The target is a globin from Myida.

Target sequence: MPADSRPEVEAPCASTGLLASQKVVIATSWAVMMENPTENGVEMFVRLFKNYPDVQGHFAKLSTLSVEELKRSPVLIAHAQKALAAINHLVDSLDEPGELVASIQNLAQDHQHRGVTSDDFKIVLSTLQSHLAHVLKDRYDDVTATAWKQCCDVIWSVVDADMNKNS

Starting binder: MDEGFRELREIEERGTLEEVLAVLLVAARRARSAFLRAFDRARREGATSPRGLLAALIEELPSERQAARILREARRYVERQRR

Co-folded model of the target and the binder:
């Protein structure tokens, strides 16, 4: 490549701390999830509820369903679709910090009214990362894992700050 | 006039890393199918550097219209980051 194109050092986004390369990696890995969004969303929630049954209690129409009932539940399918759409919007907003923060704050407020805590959000974000690792397999390298951890840490920090301010 | 493809090729060949990454980010969001085909091509060819991915993307984009849209959005992204 031309010597004049020697890489400029990327500056982290002031609002998110994410490098542009990290945003690309997040968008790339998320695109794989969106090849099968309903299936991935349902599987992610089933994994979440198997590992954290107390979180299932926050979903009133799902709280008594067994794993087998969950997998076939139209209610879970609808929740999964909404959750993936919400995450998709956050991914699409990574380069729009004002929109990103506002969207996260709206999610936090909607869930706080149902008794969901910032610790519950941390569990969901951790499950998202585990599910991404499962779906991407060898494509989920250290760079991808680091980018998603940074992204989820930012999301959680906004949720936590918003919920503490509005408690 | 294939100006979108021509300018994307110029960015691939002579652009800054910032410009290359901006194109890739926009394509991953706006041309998801073409981007995934480009990613798979680049992996098969062992050329997954940012420029390798951009070269593959240029081959997978379906139209000048989409190339021009990606270019335009990528330039706006770079301008926002430099401010």
């Amino acid at each position: 490549m031309p010597a004049d194109s020697r890489p400029e050092v990327e500056a982290p986004c002031a609002s998110t701390g994410l490098l542009a390369s990290q945003k690309v990696v997040i968008a790339t890995s998320w695109a794989v999830m969106m090849e099968n969004p309903t299936e991935n969303g349902v599987e992610m929630f089933v994994r979440l509820f198997k590992n954290y049954p107390d979180v299932q209690g926050h979903f009133a129409k799902l709280s008594t369903l067994s794993v087998e009932e969950l997998k076939r539940s139209p209610v879970l399918i609808a929740h999964a679709q909404k959750a993936l759409a919400a995450i998709n919007h956050l991914v699409d907003s990574l380069d729009e910090p004002g929109e990103l923060v506002a969207s996260i704050q709206n999610l936090a407020q909607d869930h706080q009214h149902r008794g969901v805590t910032s610790d519950d959000f941390k569990i969901v974000l951790s499950t998202l990362q585990s599910h991404l690792a499962h779906v991407l397999k060898d494509r989920y390298d250290d760079v991808t894992a680091t980018a998603w951890k940074q992204c989820c840490d930012v999301i959680w920090s906004v949720v936590d700050a918003d919920m503490n301010k509005n408690s | 006039m294939d100006e979108g493809f021509r300018e994307l090729r110029e960015i691939e060949e002579r652009g800054t890393l910032e410009e290359v990454l901006a194109v890739l980010l926009v394509a991953a969001r706006r041309a998801r199918s073409a981007f995934l085909r480009a990613f798979d091509r680049a992996r098969r060819e062992g050329a997954t550097s940012p420029r390798g991915l951009l070269a593959a993307l240029i081959e997978e984009l379906p139209s000048e219209r989409q190339a021009a849209r990606i270019l335009r959005e990528a330039r706006r992204y770079v301008e926002r980051q430099r401010r």

All structures and effects on binding described here were predicted by computation, not measured.

Round one made the binder edits L17→W/F35→Y. L17, in helix 2, had grazed the target's E8 and E10, while F35, in helix 3, had packed on target T28. The double substitution was predicted to reduce affinity sharply. No reliable bound pose emerged, so the starting design remained the running best. Either larger side chain may have crowded the interface.

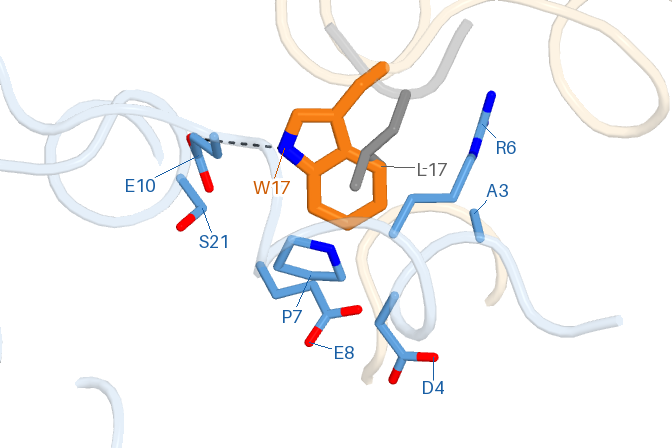
L17→W near target E8 and E10, with the old side chain in gray, the new one in orange and target residues in blue. Throughout, dashed lines are the polar contacts of just the one model drawn; the text counts only contacts that most of the models share.

Round two tried A28→F/R29→N in helix 2. A28 had rested on target A27, and R29 had packed on target D92 and formed a salt bridge with D95. Following these edits, predicted binding was greatly reduced, and the complex could not be modelled with confidence. A bulky ring in a tight spot and the loss of a charge pair were both plausible causes.

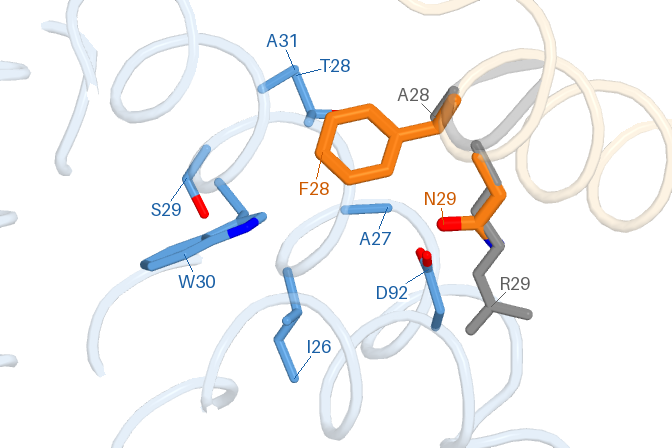
A28→F/R29→N near target A27 and D92, with the variant laid onto the earlier design's pose.

Round three combined L17→K/F39→N, replacing the leucine near target E8 and E10 and a helix 3 phenylalanine that lay against target T28. In this binder, the pair reduced predicted binding. Again there was no dependable pose. Both edits removed hydrophobic surface, but their effects could not be separated.

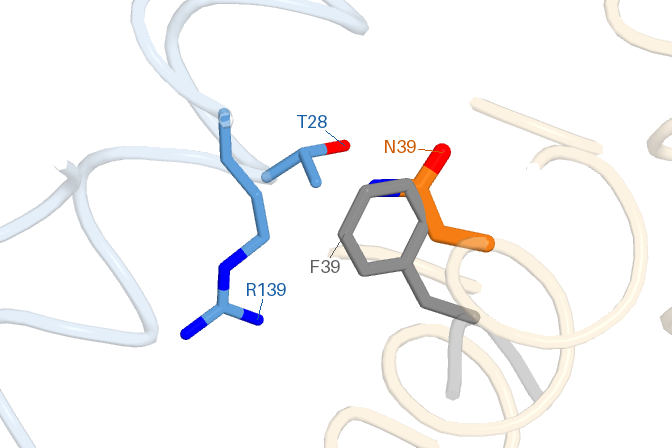
F39→N beside target T28 and R139.

Round four brought L21→Y/F35→L. L21, in helix 2, had only brushed target E10, S21 and V24, and F35 had sat on target T28. The substitutions were predicted to enhance affinity greatly, and the variant became the running best. Y21 packed on the target's E10, A20, S21 and V24, L35 kept the T28 contact, and binder R32 gained a salt bridge to target D92. Broader coverage at 21, an easier fit at 35, or both could have been responsible.

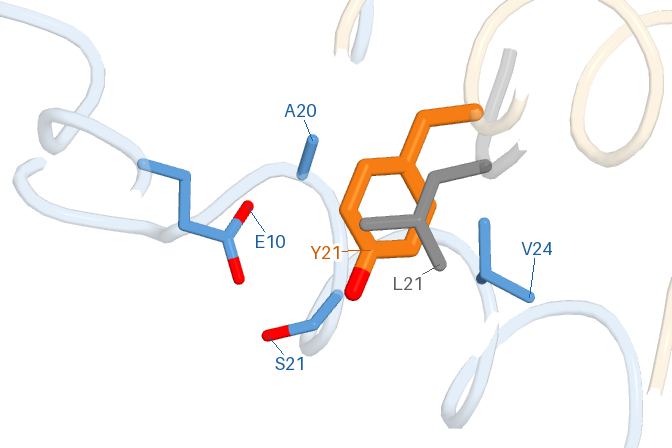
L21→Y among target E10, A20, S21 and V24.

Round five tested L17→T alone. In the running best, L17 packed on E8 and V9 in a target loop. Following the edit, modelled binding was reduced, so leucine stayed. Threonine held no steady contact with the target, probably because it was too short to reach the loop.

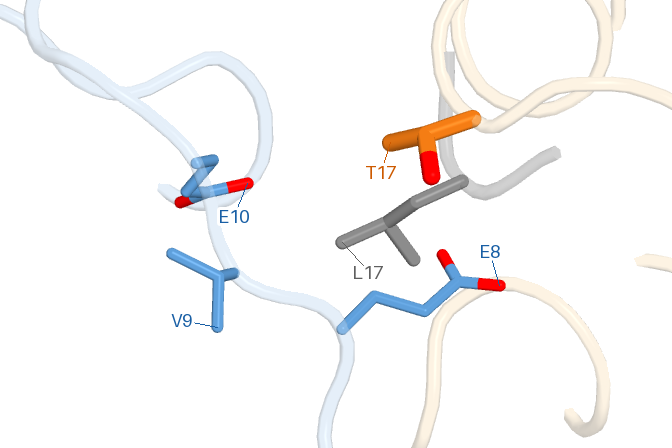
L17→T beside target E8, V9 and E10.

Round six made the edit F39→D, where the phenylalanine now lay against target T28 and R139. In this binder, it boosted predicted binding and was carried forward. D39 still packed on T28 and added a salt bridge to R139. A carboxylate apparently suited the neighboring arginine better than a ring did, offering a charge that the asparagine of round three had lacked.

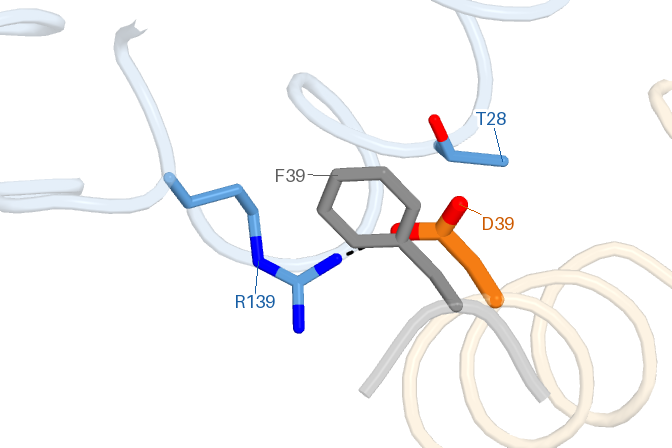
F39→D beside target T28 and R139.

Round seven paired Y21→I/R43→D. Y21 had covered target E10, A20 and S21. R43, in helix 3, had formed a salt bridge with target D141 while sitting near the like charge of target R139. The substitutions were predicted to reduce affinity severely, left no credible pose and were discarded. Isoleucine's early branch may have fitted poorly, or reversing the charge at 43 may have traded repulsion from R139 for repulsion from D141.

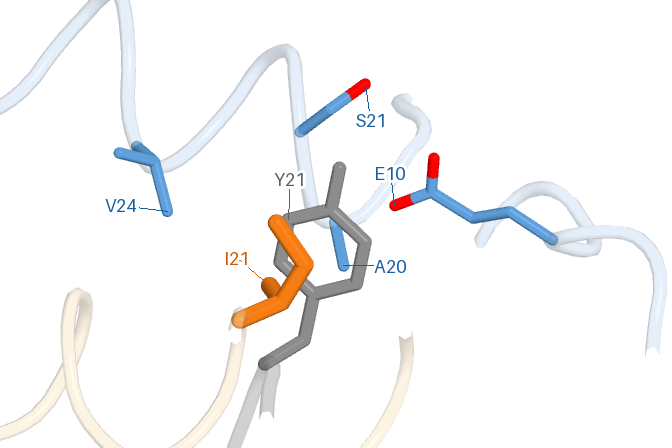
Y21→I among target E10, A20, S21 and V24.

Round eight introduced S33→R/Y77→T. S33, in helix 3, had made no lasting contact, and Y77, in helix 5, had leaned on target D95. Following these edits, computed binding was enhanced, giving a new running best. R33 formed a salt bridge with target E35, while T77 had no steady partner in this model. Binder L24, R32 and L36 gained packing on target V24, M34 and E35 respectively, though R32 lost its bridge to D92. The new charge pair was a plausible contributor, but neither edit was tested alone.

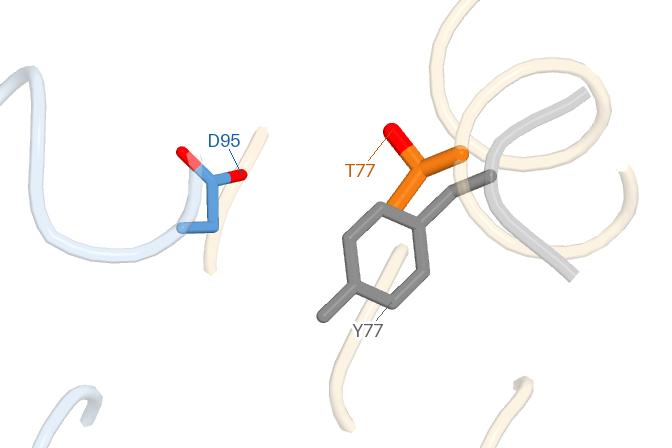
Y77→T next to target D95.

Round nine changed L25→F/A28→P in helix 2. L25 had packed on target K23 and V24, and A28 had lightly touched target A27 and D92. In this binder, the edits boosted predicted binding, and both were kept. F25 spread across the target's K23, A27, L94 and D95, and P28 settled on A27. Binder R29 gained a salt bridge and a backbone hydrogen bond to target D92, while binder R32 exchanged a hydrogen bond to target N88 for a bridge to E35. Together, the two rings seemed to fill this surface more fully.

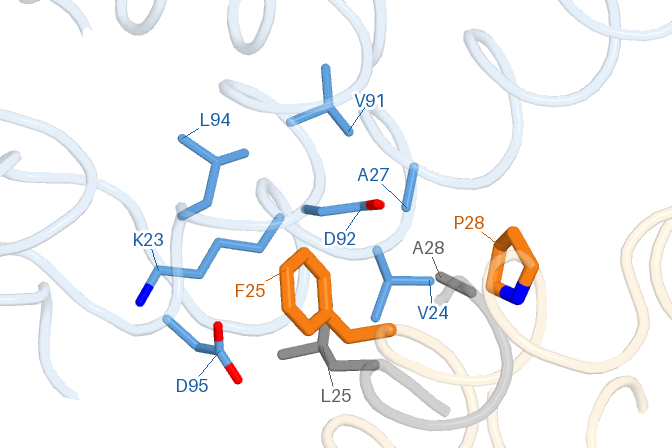
L25→F/A28→P against target K23, V24, A27, D92, L94 and D95.

Round ten tried T16→G/D39→E. T16, in a binder loop, had skimmed target E8, and D39 had packed on target T28 and paired with R139. The substitutions were predicted to be roughly neutral for affinity, and the running best stood. G16 grazed target R6, and E39 lost the salt bridge and only brushed T28. Binder P28 picked up packing on T28, which may have compensated.

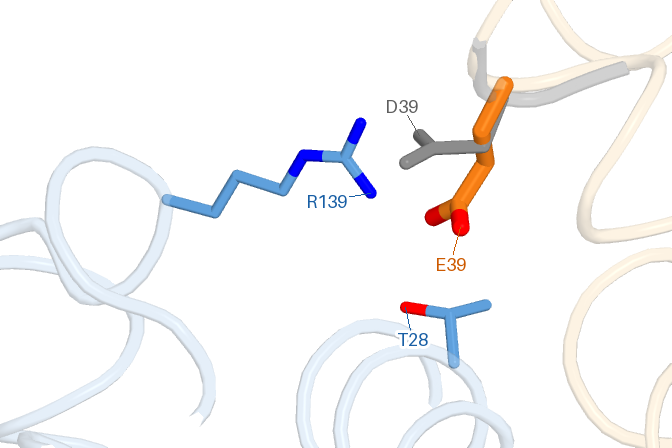
D39→E beside target T28 and R139.

Round eleven made the edits R33→K/D40→N in helix 3, where the old residues had formed salt bridges with target E35 and R139 respectively. Following the change, predicted binding was essentially unaltered, and the variant was not adopted. K33 kept the bridge to E35, and N40 hydrogen-bonded to R139. Both partners stayed engaged, which probably explained the tolerance.

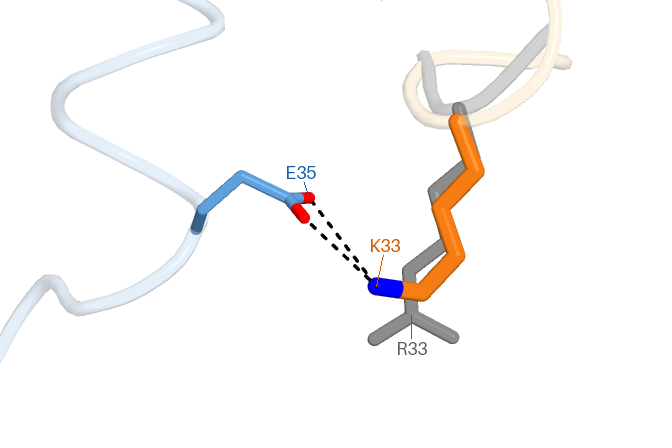
R33→K facing target E35.

Round twelve tested F25→E/D40→E. F25 had spanned target K23, A27, L94 and D95, and D40 had paired with target R139. In this binder, the edits reduced predicted binding steeply and were dropped. E25 packed on target A20 and K23 and formed a salt bridge with K23, but left A27, L94 and D95, while E40 scarcely reached R139. Binder R29 traded its bridge to target D92 for one to E96, and binder R32 lost its bridge to E35. A hydrogen bond that binder T77 had by then formed with target D95 also disappeared. The new charge pairs seemed a poor replacement for the ring's packing, although the edit at 40 may have shared the blame.

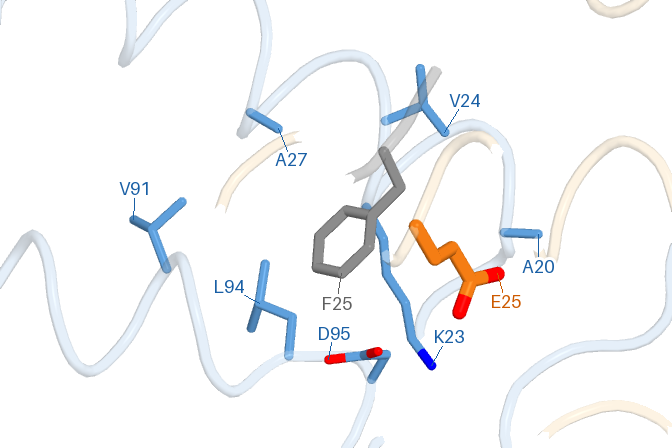
F25→E among target A20, K23, A27, L94 and D95.

Round thirteen made the single edit F25→V, replacing the same ring on target K23, A27, L94 and D95. The substitution was predicted to reduce affinity, so phenylalanine stayed. V25 touched target A20, K23 and D95 but missed A27 and L94. The pose shifted, breaking the links from binder R29, R32 and T77 to target D92, E35 and D95 seen as salt bridges or a hydrogen bond. This suggested that position 25 needed bulk as well as hydrophobicity to hold the binder in place.

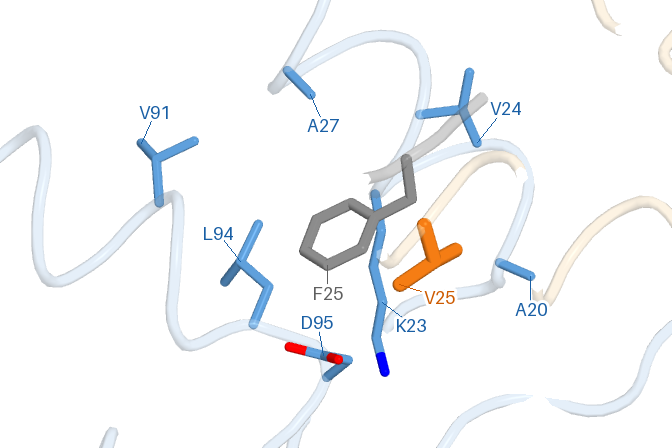
F25→V among target A20, K23, A27, L94 and D95.

Round fourteen combined E12→Q/Y21→L. E12, in helix 1, had no regular contact with the target, while Y21 had packed on target E10, A20, S21 and V24. Following these edits, modelled binding was about unchanged, and the running best was retained. Q12 also stayed clear, and L21 kept all of tyrosine's contacts except E10. The aromatic ring thus appeared dispensable by this stage, a reason not to credit it alone for round four.

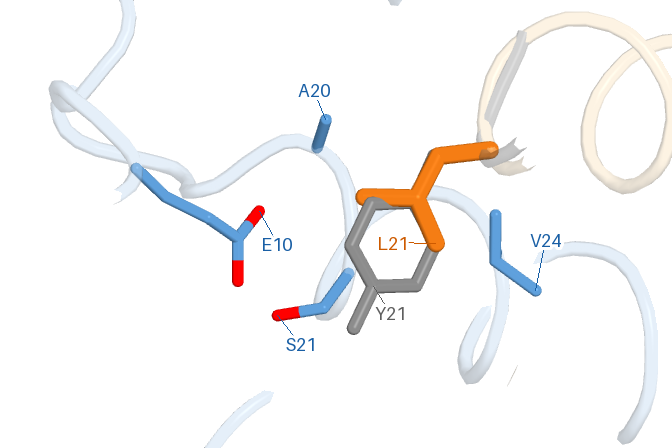
Y21→L among target E10, A20, S21 and V24.

Round fifteen tried R29→L/R80→H. R29 had formed salt bridges with target D92 and D95 and a hydrogen bond to the D92 backbone. R80, in helix 5, had bridged to target D95 and E96. In this binder, the edits reduced predicted binding and were not kept. L29 merely packed on D92, and H80 packed on and hydrogen-bonded to E96. Binder R30 gained a bridge to D92, but this apparently could not offset removing two positive charges from an acidic patch.

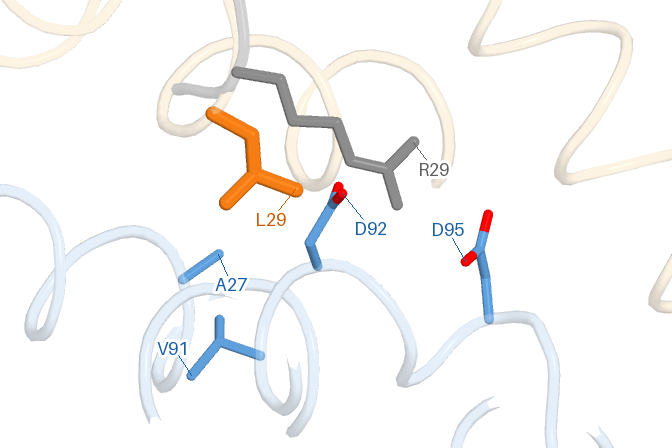
R29→L near target D92 and D95.

The overall best was the design from round nine, carrying L21→Y/L25→F/A28→P/S33→R/F35→L/F39→D/Y77→T. It had a confidently modelled interface and was predicted to bind far better than the start.

Final binder: MDEGFRELREIEERGTLEEVYAVLFVAPRRARRALLRADDRARREGATSPRGLLAALIEELPSERQAARILREARRTVERQRR

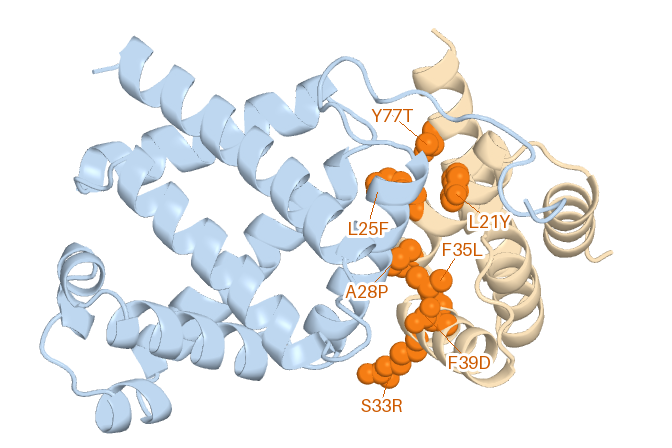
The final complex, with the target in pale blue, the binder in pale orange and side chains that differ from the start as orange spheres.

For this target, the predictions favored a hydrophobic center flanked by matched charges. The center preferred a large ring at binder position 25, reaching target A27 and L94, alongside a compact proline at 28. Tyrosine or leucine at 21 covered target A20, S21 and V24, leucine at 17 reached the E8 loop, and leucine at 35 rested on T28. Around these, the models favored arginines at binder 29 and 80 for the target's acidic D92, D95 and E96, and positive side chains at 32 and 33 for target E35. Target R139 was well matched by aspartate at 39 and a short polar or acidic residue at 40.

The predictions argued against shrinking binder residues 17 or 25, and against stripping the positive charges that faced the acidic patch. With less certainty, since they were only tried in pairs, they also disfavored a negative charge at 25 or 43 and larger aromatics at 17, 28 or 35.